# Minibinder variants against Dictyostelium discoideum archease-like protein

The target was the archease-like protein of Dictyostelium discoideum.

Target sequence: MESYGLGQLKNFEYLDHTADIMFHTWGKDLKEALEQMVLIMNNYMVELDSVELDDSATEQTISVNGHDMDSLLFALLDEFLFVFSTEFIIFKQVQIISFDRENFSIKAIGKGVELDKSKHTTGTEIKAITYSCMKIEENPDKSDIHVIVDI

Starting binder sequence: SEERREKLRRIKEVFEENLDEFKKVKKVDEEAFDQLESLINRAAAGDITKDEVFDARQRFLYAVHANGLSERLERLAIEVFSLLRETL

In silico complex, binder last:
Amino acid sequence: MESYGLGQLKNFEYLDHTADIMFHTWGKDLKEALEQMVLIMNNYMVELDSVELDDSATEQTISVNGHDMDSLLFALLDEFLFVFSTEFIIFKQVQIISFDRENFSIKAIGKGVELDKSKHTTGTEIKAITYSCMKIEENPDKSDIHVIVDI
Amino acid sequence: SEERREKLRRIKEVFEENLDEFKKVKKVDEEAFDQLESLINRAAAGDITKDEVFDARQRFLYAVHANGLSERLERLAIEVFSLLRETL
């Protein structure tokens, strides 16, 4: 369609741009804050209130390693995201059972069920974990974690 | 599959069009760059595993972060590794 003699909208494009969301969790210690971070990530993708752990629930052990605390945090979230993206398991309960701060390793147990879109209320897909603005703050009575993810 | 071929084409496109950015990692962690390049070269043949993609991704993104490389490079790498994973 041609313009009406006045300058009309043309010669443009919209370009894709990554959207972000920041997750913030805390706990009495870093272990609890990490567990909450995995749970809030799952909750963002599927509302955990819509998920019931019934007889179909399974447990998985997830083991990750890092080079420092930031990369260990990254690896933990990335592995849980990978399991969701490939196996479609929604983890409603997560417990860190081994936390080696000297060698930067975590072993965690996740308990969840397969995604069922007829039962579960889905949220927003997470494309990736990022290091952008990643922050771990440990205080004697409280630990805080901030992570930006791409959506 | 047609969808898989489109992903493979997009991987090469992003990597080759931004090669100067990706090569900045080679200066700080040559193995991180070599692992990514190897995955891209082998992806079409299906000669890559999810463990390889996971390990290379962790190493590459850490190298970007630890050496203060740009957020643009981080996003480019995330796209490439995500596409690689999706071809599995």

All structures and binding outcomes described here were computed, not measured.

## 1. E6R

When E6R was modeled in the starting binder, the complex fared as poorly as before. The mutation reversed a charge on helix 1, but neither sequence could be placed reliably on the target, so there were no contacts to compare. The starting design remained the incumbent.

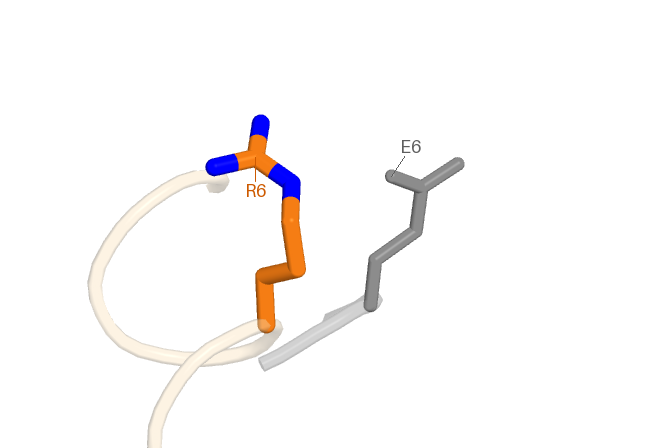
Binder mutation E6R, with no target residue near enough to draw; close-ups show old side chains in gray, new ones in orange and target residues in blue. Only one of the repeated predictions is pictured each time, with dashes for its possible hydrogen bonds; a bond that most other predictions lack is treated as absent in the text.

## 2. E6R+S82V

The candidate bearing E6R+S82V was predicted to outperform the incumbent. It adopted a defined pose in which V82, on helix 4, rested against target K127, while R6 made no consistent contact. Because E6R alone had not helped, the gain pointed to S82V, at least in this background. Valine probably suited the aliphatic stretch of the lysine better than polar serine did. Both mutations were carried forward.

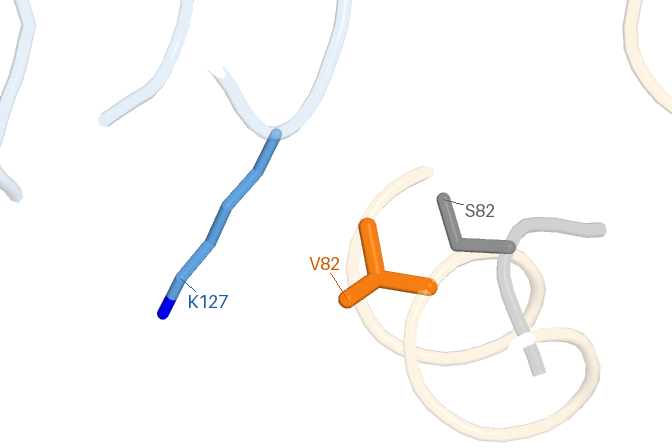
Binder mutation S82V beside target K127.

## 3. R57K+H65I

With R57K+H65I, predicted binding weakened sharply. On the incumbent's helix 3, R57 formed a salt bridge with target D78, and H65 hydrogen-bonded to target D70 and packed against target Y131. The candidate had no reliable pose and was dropped. Lysine keeps the charge but lacks arginine's reach, and isoleucine's side chain cannot hydrogen-bond, so either mutation could have been responsible.

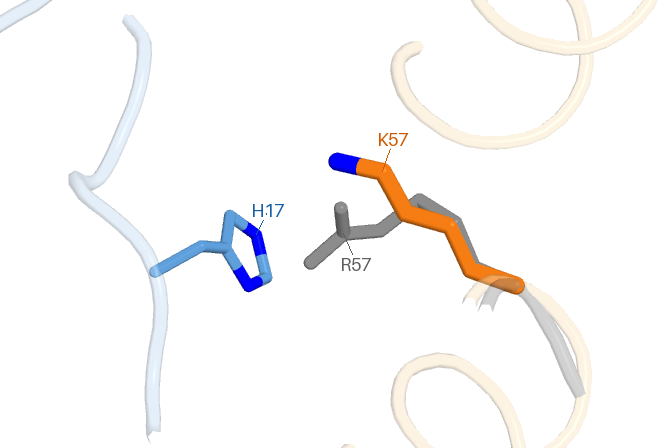
Binder mutation R57K near target H17, with the old binder superimposed on the new pose.

## 4. Q58L+H65S

When Q58L+H65S was modeled, the complex was strongly destabilized. On helix 3, Q58 had hydrogen-bonded to target D78, and H65 had engaged target D70 and Y131; no dependable pose remained afterward. Leucine offers no polar group to an aspartate, and serine may be too short to replace histidine, but the two effects were not separated. The incumbent stood.

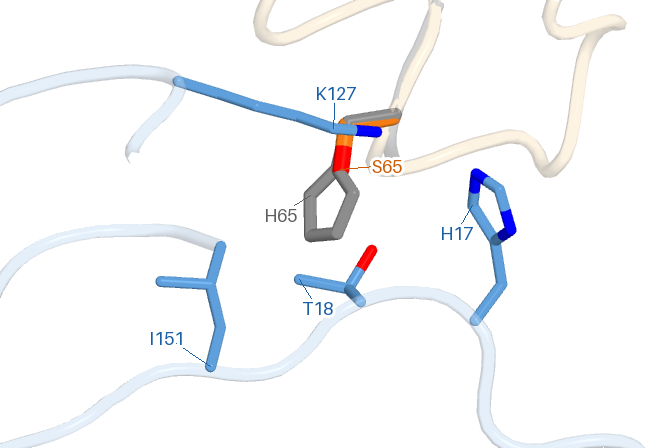
Binder mutation H65S with target H17, T18, K127 and I151, the old binder overlaid on the new pose.

## 5. E74F

The binder bearing E74F performed like the incumbent in the predictions. E74, on helix 4, had packed against target Y131 and hydrogen-bonded to its backbone, whereas F74 lay against target T130 and Y131.

Elsewhere, binder K50 gained packing with target T86 and a salt bridge to target E87, and binder V53 met target F82. Binder L61 lost contact with target Y131, and binder H65 and E71 lost their respective hydrogen bonds to target D70 and S132. The gains and losses apparently canceled, and E74F was not kept.

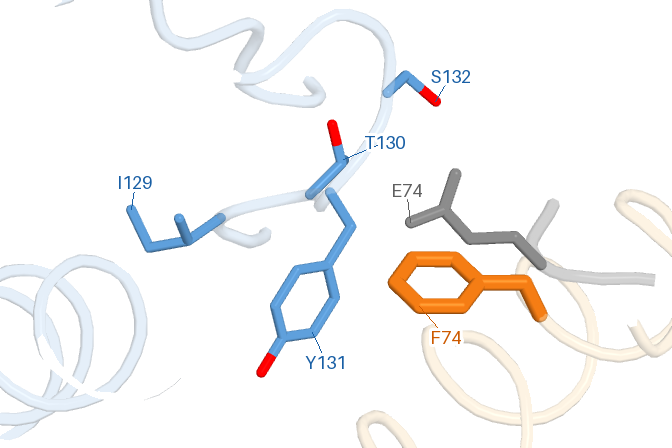
Binder mutation E74F with target I129, T130, Y131 and S132.

## 6. R85S

With R85S, predicted binding improved greatly. R85, on helix 4, had hydrogen-bonded to the backbone of target K127, while S85 had no persistent target contact. A salt bridge appeared elsewhere, between binder R75 and target D20. Removing a bulky positive side chain near a target lysine may have let the helix settle more favorably, although the contacts did not fully explain so large a gain. This candidate became the incumbent.

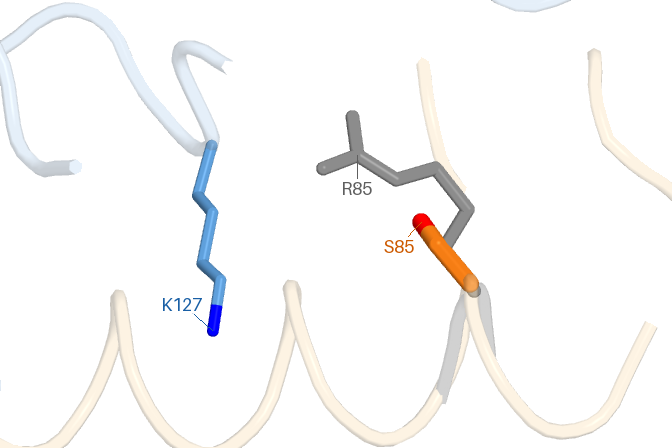
Binder mutation R85S beside target K127.

## 7. H65Q+R75H

Modeling H65Q+R75H gave a severely destabilized complex. H65 had contacted target D70 and Y131, and R75, on helix 4, had paired with target D20. The candidate could not be positioned with confidence and was discarded. Glutamine lacks a ring for packing, and a mostly neutral histidine is a poor salt-bridge partner. This was the third H65 replacement to accompany loss of the pose, which suggested that the histidine mattered, though each came with a second mutation.

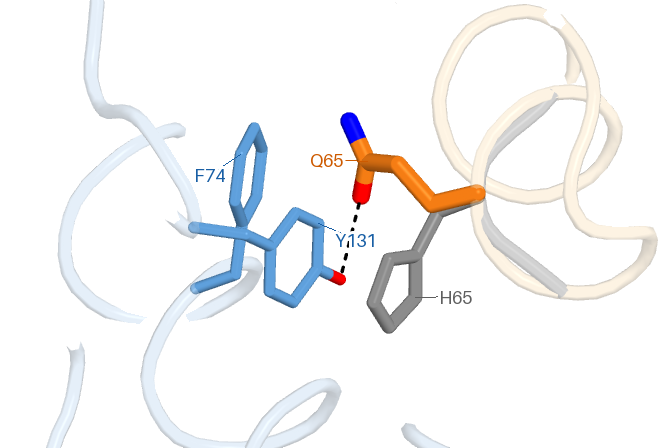
Binder mutation H65Q with target F74 and Y131, the old binder superimposed on the new pose.

## 8. D51R

The candidate bearing D51R was predicted to outperform the incumbent by a wide margin. D51, on helix 3, had only grazed target F82; R51 packed against that ring and formed a salt bridge with target E79. A long, positive side chain plausibly suited this acidic target helix much better than a short, negative one.

Binder K50 also gained contact with target T86, binder F54 exchanged target E79 for L81, and binder R57 hydrogen-bonded to the backbone of target K127. Binder Q58 lost its hydrogen bond to target D78, and binder H65 its packing against target D70. D51R was carried forward.

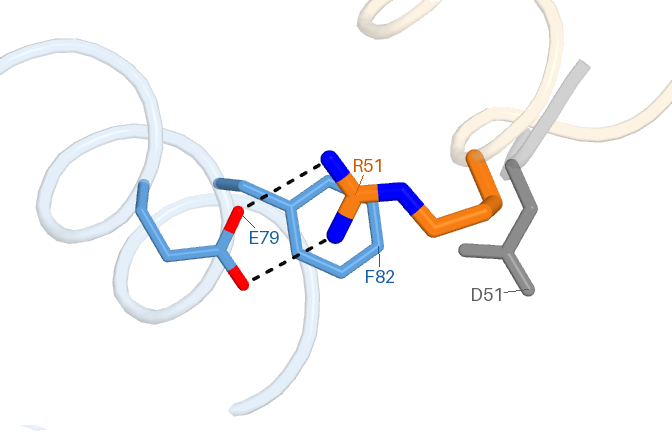
Binder mutation D51R with target E79 and F82.

## 9. K50Y

With K50Y, predicted binding held steady. Lysine and tyrosine both packed against target T86 from this helix 3 position, suggesting that the contact did not need a charge. Binder Y62 additionally reached target Y131, without evident benefit. The incumbent was retained.

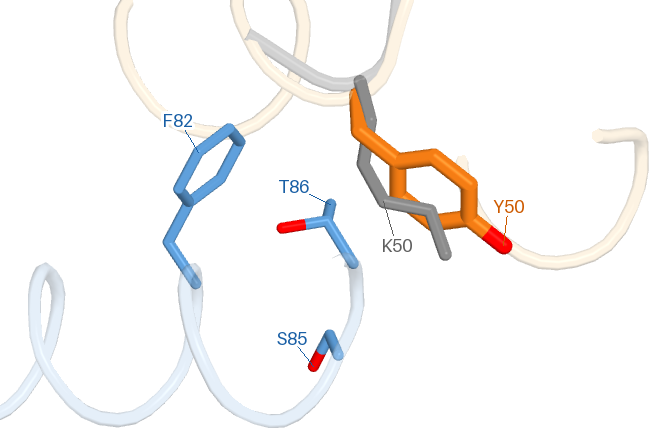
Binder mutation K50Y with target F82, S85 and T86.

## 10. E74T

When E74T was modeled, the stability of the complex was essentially unaffected. The shorter threonine gave up the glutamate's hydrogen bond and packing with target Y131 and only brushed target S132. Binder Y62 gained a hydrogen bond to target D68 and contact with target Y131, which may have compensated. Like E74F, this indicated that the glutamate was replaceable, but the mutation was not adopted.

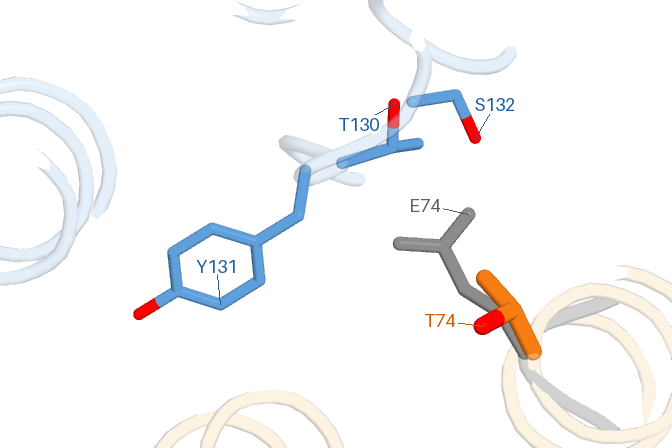
Binder mutation E74T with target T130, Y131 and S132.

## 11. R51M+I78T

The binder bearing R51M+I78T fell far short of the incumbent in the predictions. R51 had engaged target E79 and F82, and I78, on helix 4, had packed against target T130 and D150. No trustworthy pose survived, and the pair was rejected. Methionine cannot form a salt bridge and threonine offers less nonpolar surface than isoleucine; either or both may have caused the loss.

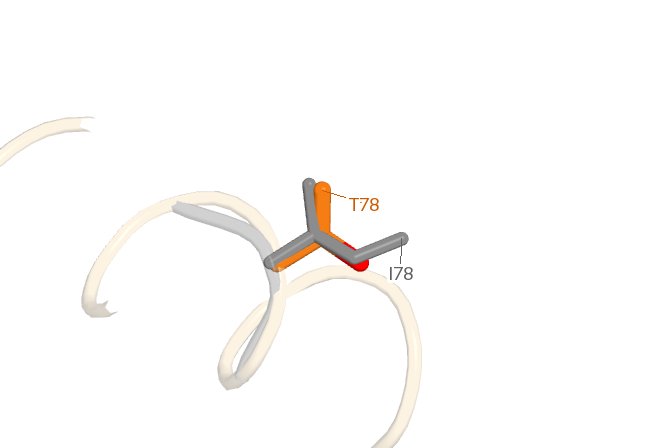
Binder mutation I78T, with the old binder overlaid on the new pose and no target residue near enough to draw.

## 12. Y62Q

With Y62Q, predicted binding weakened. Y62, on helix 3, had lain against target H67 and S71, whereas Q62 reached only H67. The broad aromatic ring probably covered this patch better. A new salt bridge from binder R6 to target D16 and a hydrogen bond from binder E74 to the backbone of target S132 did not make up the difference, and Y62 was kept.

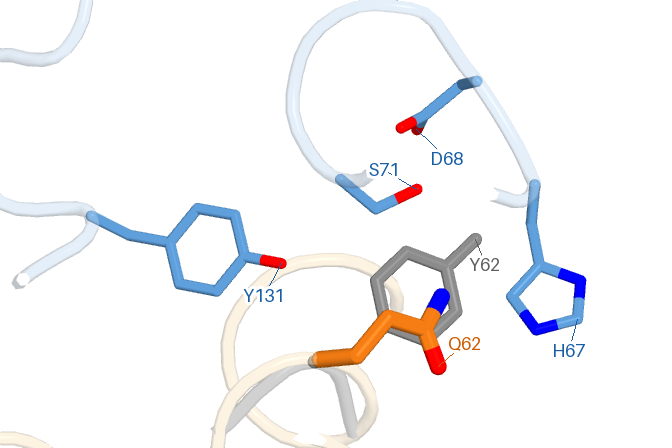
Binder mutation Y62Q with target H67, D68, S71 and Y131.

## 13. K50N+Y62N

When K50N+Y62N was modeled, the complex was destabilized. N50 preserved the lysine's contact with target T86, but N62 replaced the tyrosine's packing with only glancing contacts to target H67, S71 and Y131. Given the Y62Q result, loss of the ring was the likelier cause, though K50N was not tested alone. Neither mutation was retained.

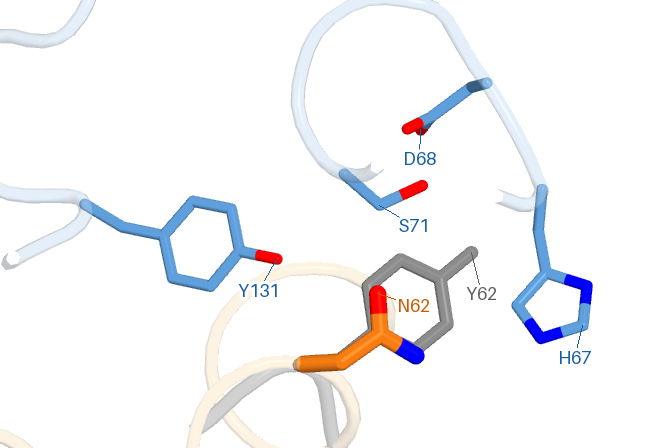
Binder mutation Y62N with target H67, D68, S71 and Y131.

## 14. E30P

The candidate bearing E30P was predicted to perform much like the incumbent. Neither residue at this helix 2 position made lasting contact with the target, and the only new interaction was a hydrogen bond from binder E74 to the backbone of target S132. Proline often disrupts helices but appeared tolerated here. The incumbent was unchanged.

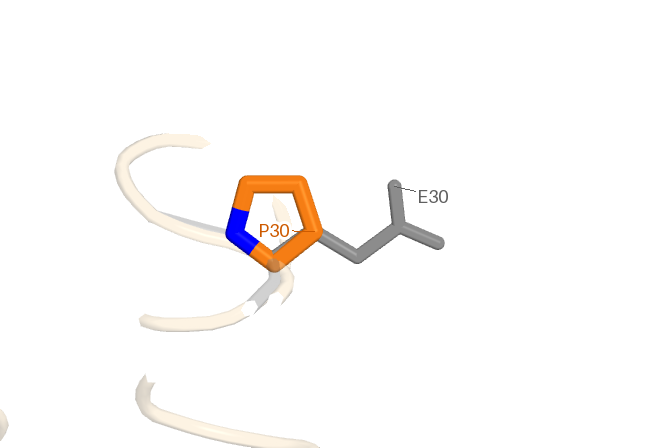
Binder mutation E30P, with no target residue close enough to show.

## 15. E74K+E86D

With E74K+E86D, computed binding declined. On helix 4, K74 traded the glutamate's contacts with target Y131 for a hydrogen bond to target S132. E86 had formed a salt bridge with target K127, whereas the shorter D86 sat near the like-charged target E125. Binder Y62 gained contacts with target D68 and Y131, and binder H65 lost its hydrogen bond to target D70.

Since binder position 74 had tolerated phenylalanine and threonine, exchanging attraction for repulsion at position 86 was a plausible cause, although a cost from the lysine could not be excluded. The candidate was set aside.

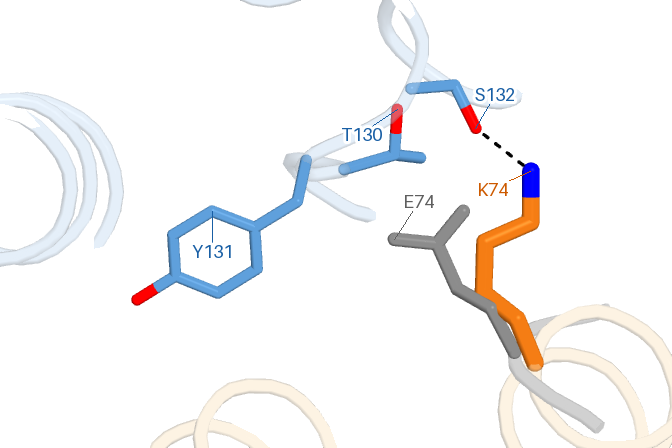
Binder mutation E74K with target T130, Y131 and S132.

## 16. Q58R

Modeling Q58R left the complex about as stable as before. R58 kept the glutamine's packing against target F74 and A75, extended it to target D78, and formed salt bridges with target D78 and E79. Those acids already had partners in binder R57 and R51, which may explain why another arginine added little. The incumbent stayed in place.

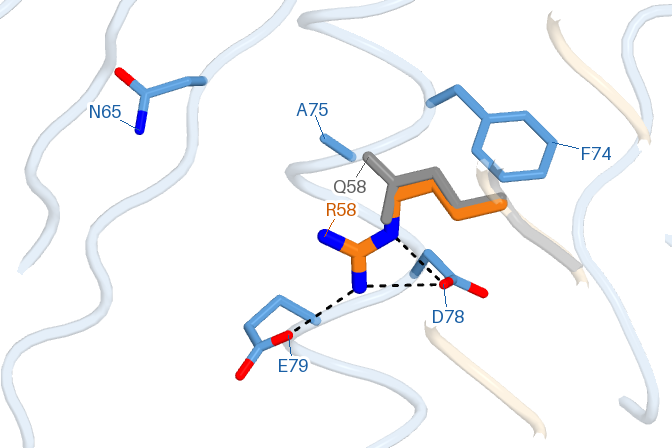
Binder mutation Q58R with target N65, F74, A75, D78 and E79.

## Final design and target preferences

The best design was candidate 8, carrying E6R+D51R+S82V+R85S. Its interface was modeled with confidence, and its predicted binding far exceeded that of the starting design.

Final binder sequence: SEERRRKLRRIKEVFEENLDEFKKVKKVDEEAFDQLESLINRAAAGDITKREVFDARQRFLYAVHANGLSERLERLAIEVFVLLSETL

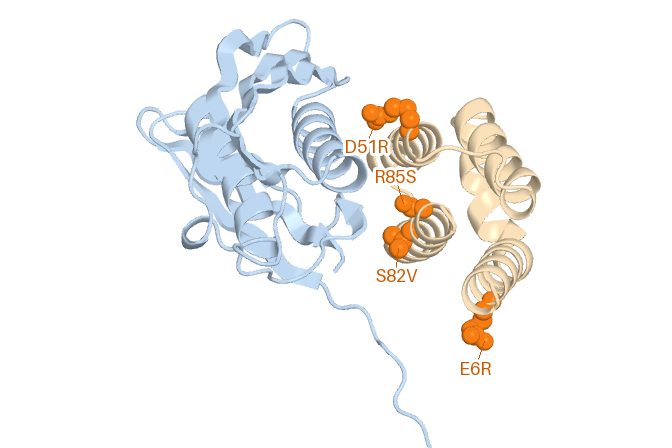
The final complex, with the target in pale blue, the binder in pale orange and side chains that differ from the start as orange spheres.

The predictions favored an interface carried by binder helices 3 and 4. On helix 3, arginines at positions 51 and 57 paired with target E79 and D78, an aromatic ring at 62 covered target H67 and S71, and histidine at 65 linked target D70 and Y131. Binder F54, Q58 and L61 supplied packing around target F74 and F82, although F54 and L61 were never varied. On helix 4, the favored arrangement placed nonpolar V82 and acidic E86 against target K127, I78 against target T130 and D150, and a small serine at 85. Support for R57, H65, I78 and E86 came only from their contacts and from paired mutations.

Binder positions 30, 50, 58 and 74 accepted the single mutations tried, without predicted gain despite some added contacts. The predictions argued against aspartate at 51, serine at 82, arginine at 85 and amide side chains at 62 and, less conclusively, against replacing R57, H65 or I78 or shortening E86.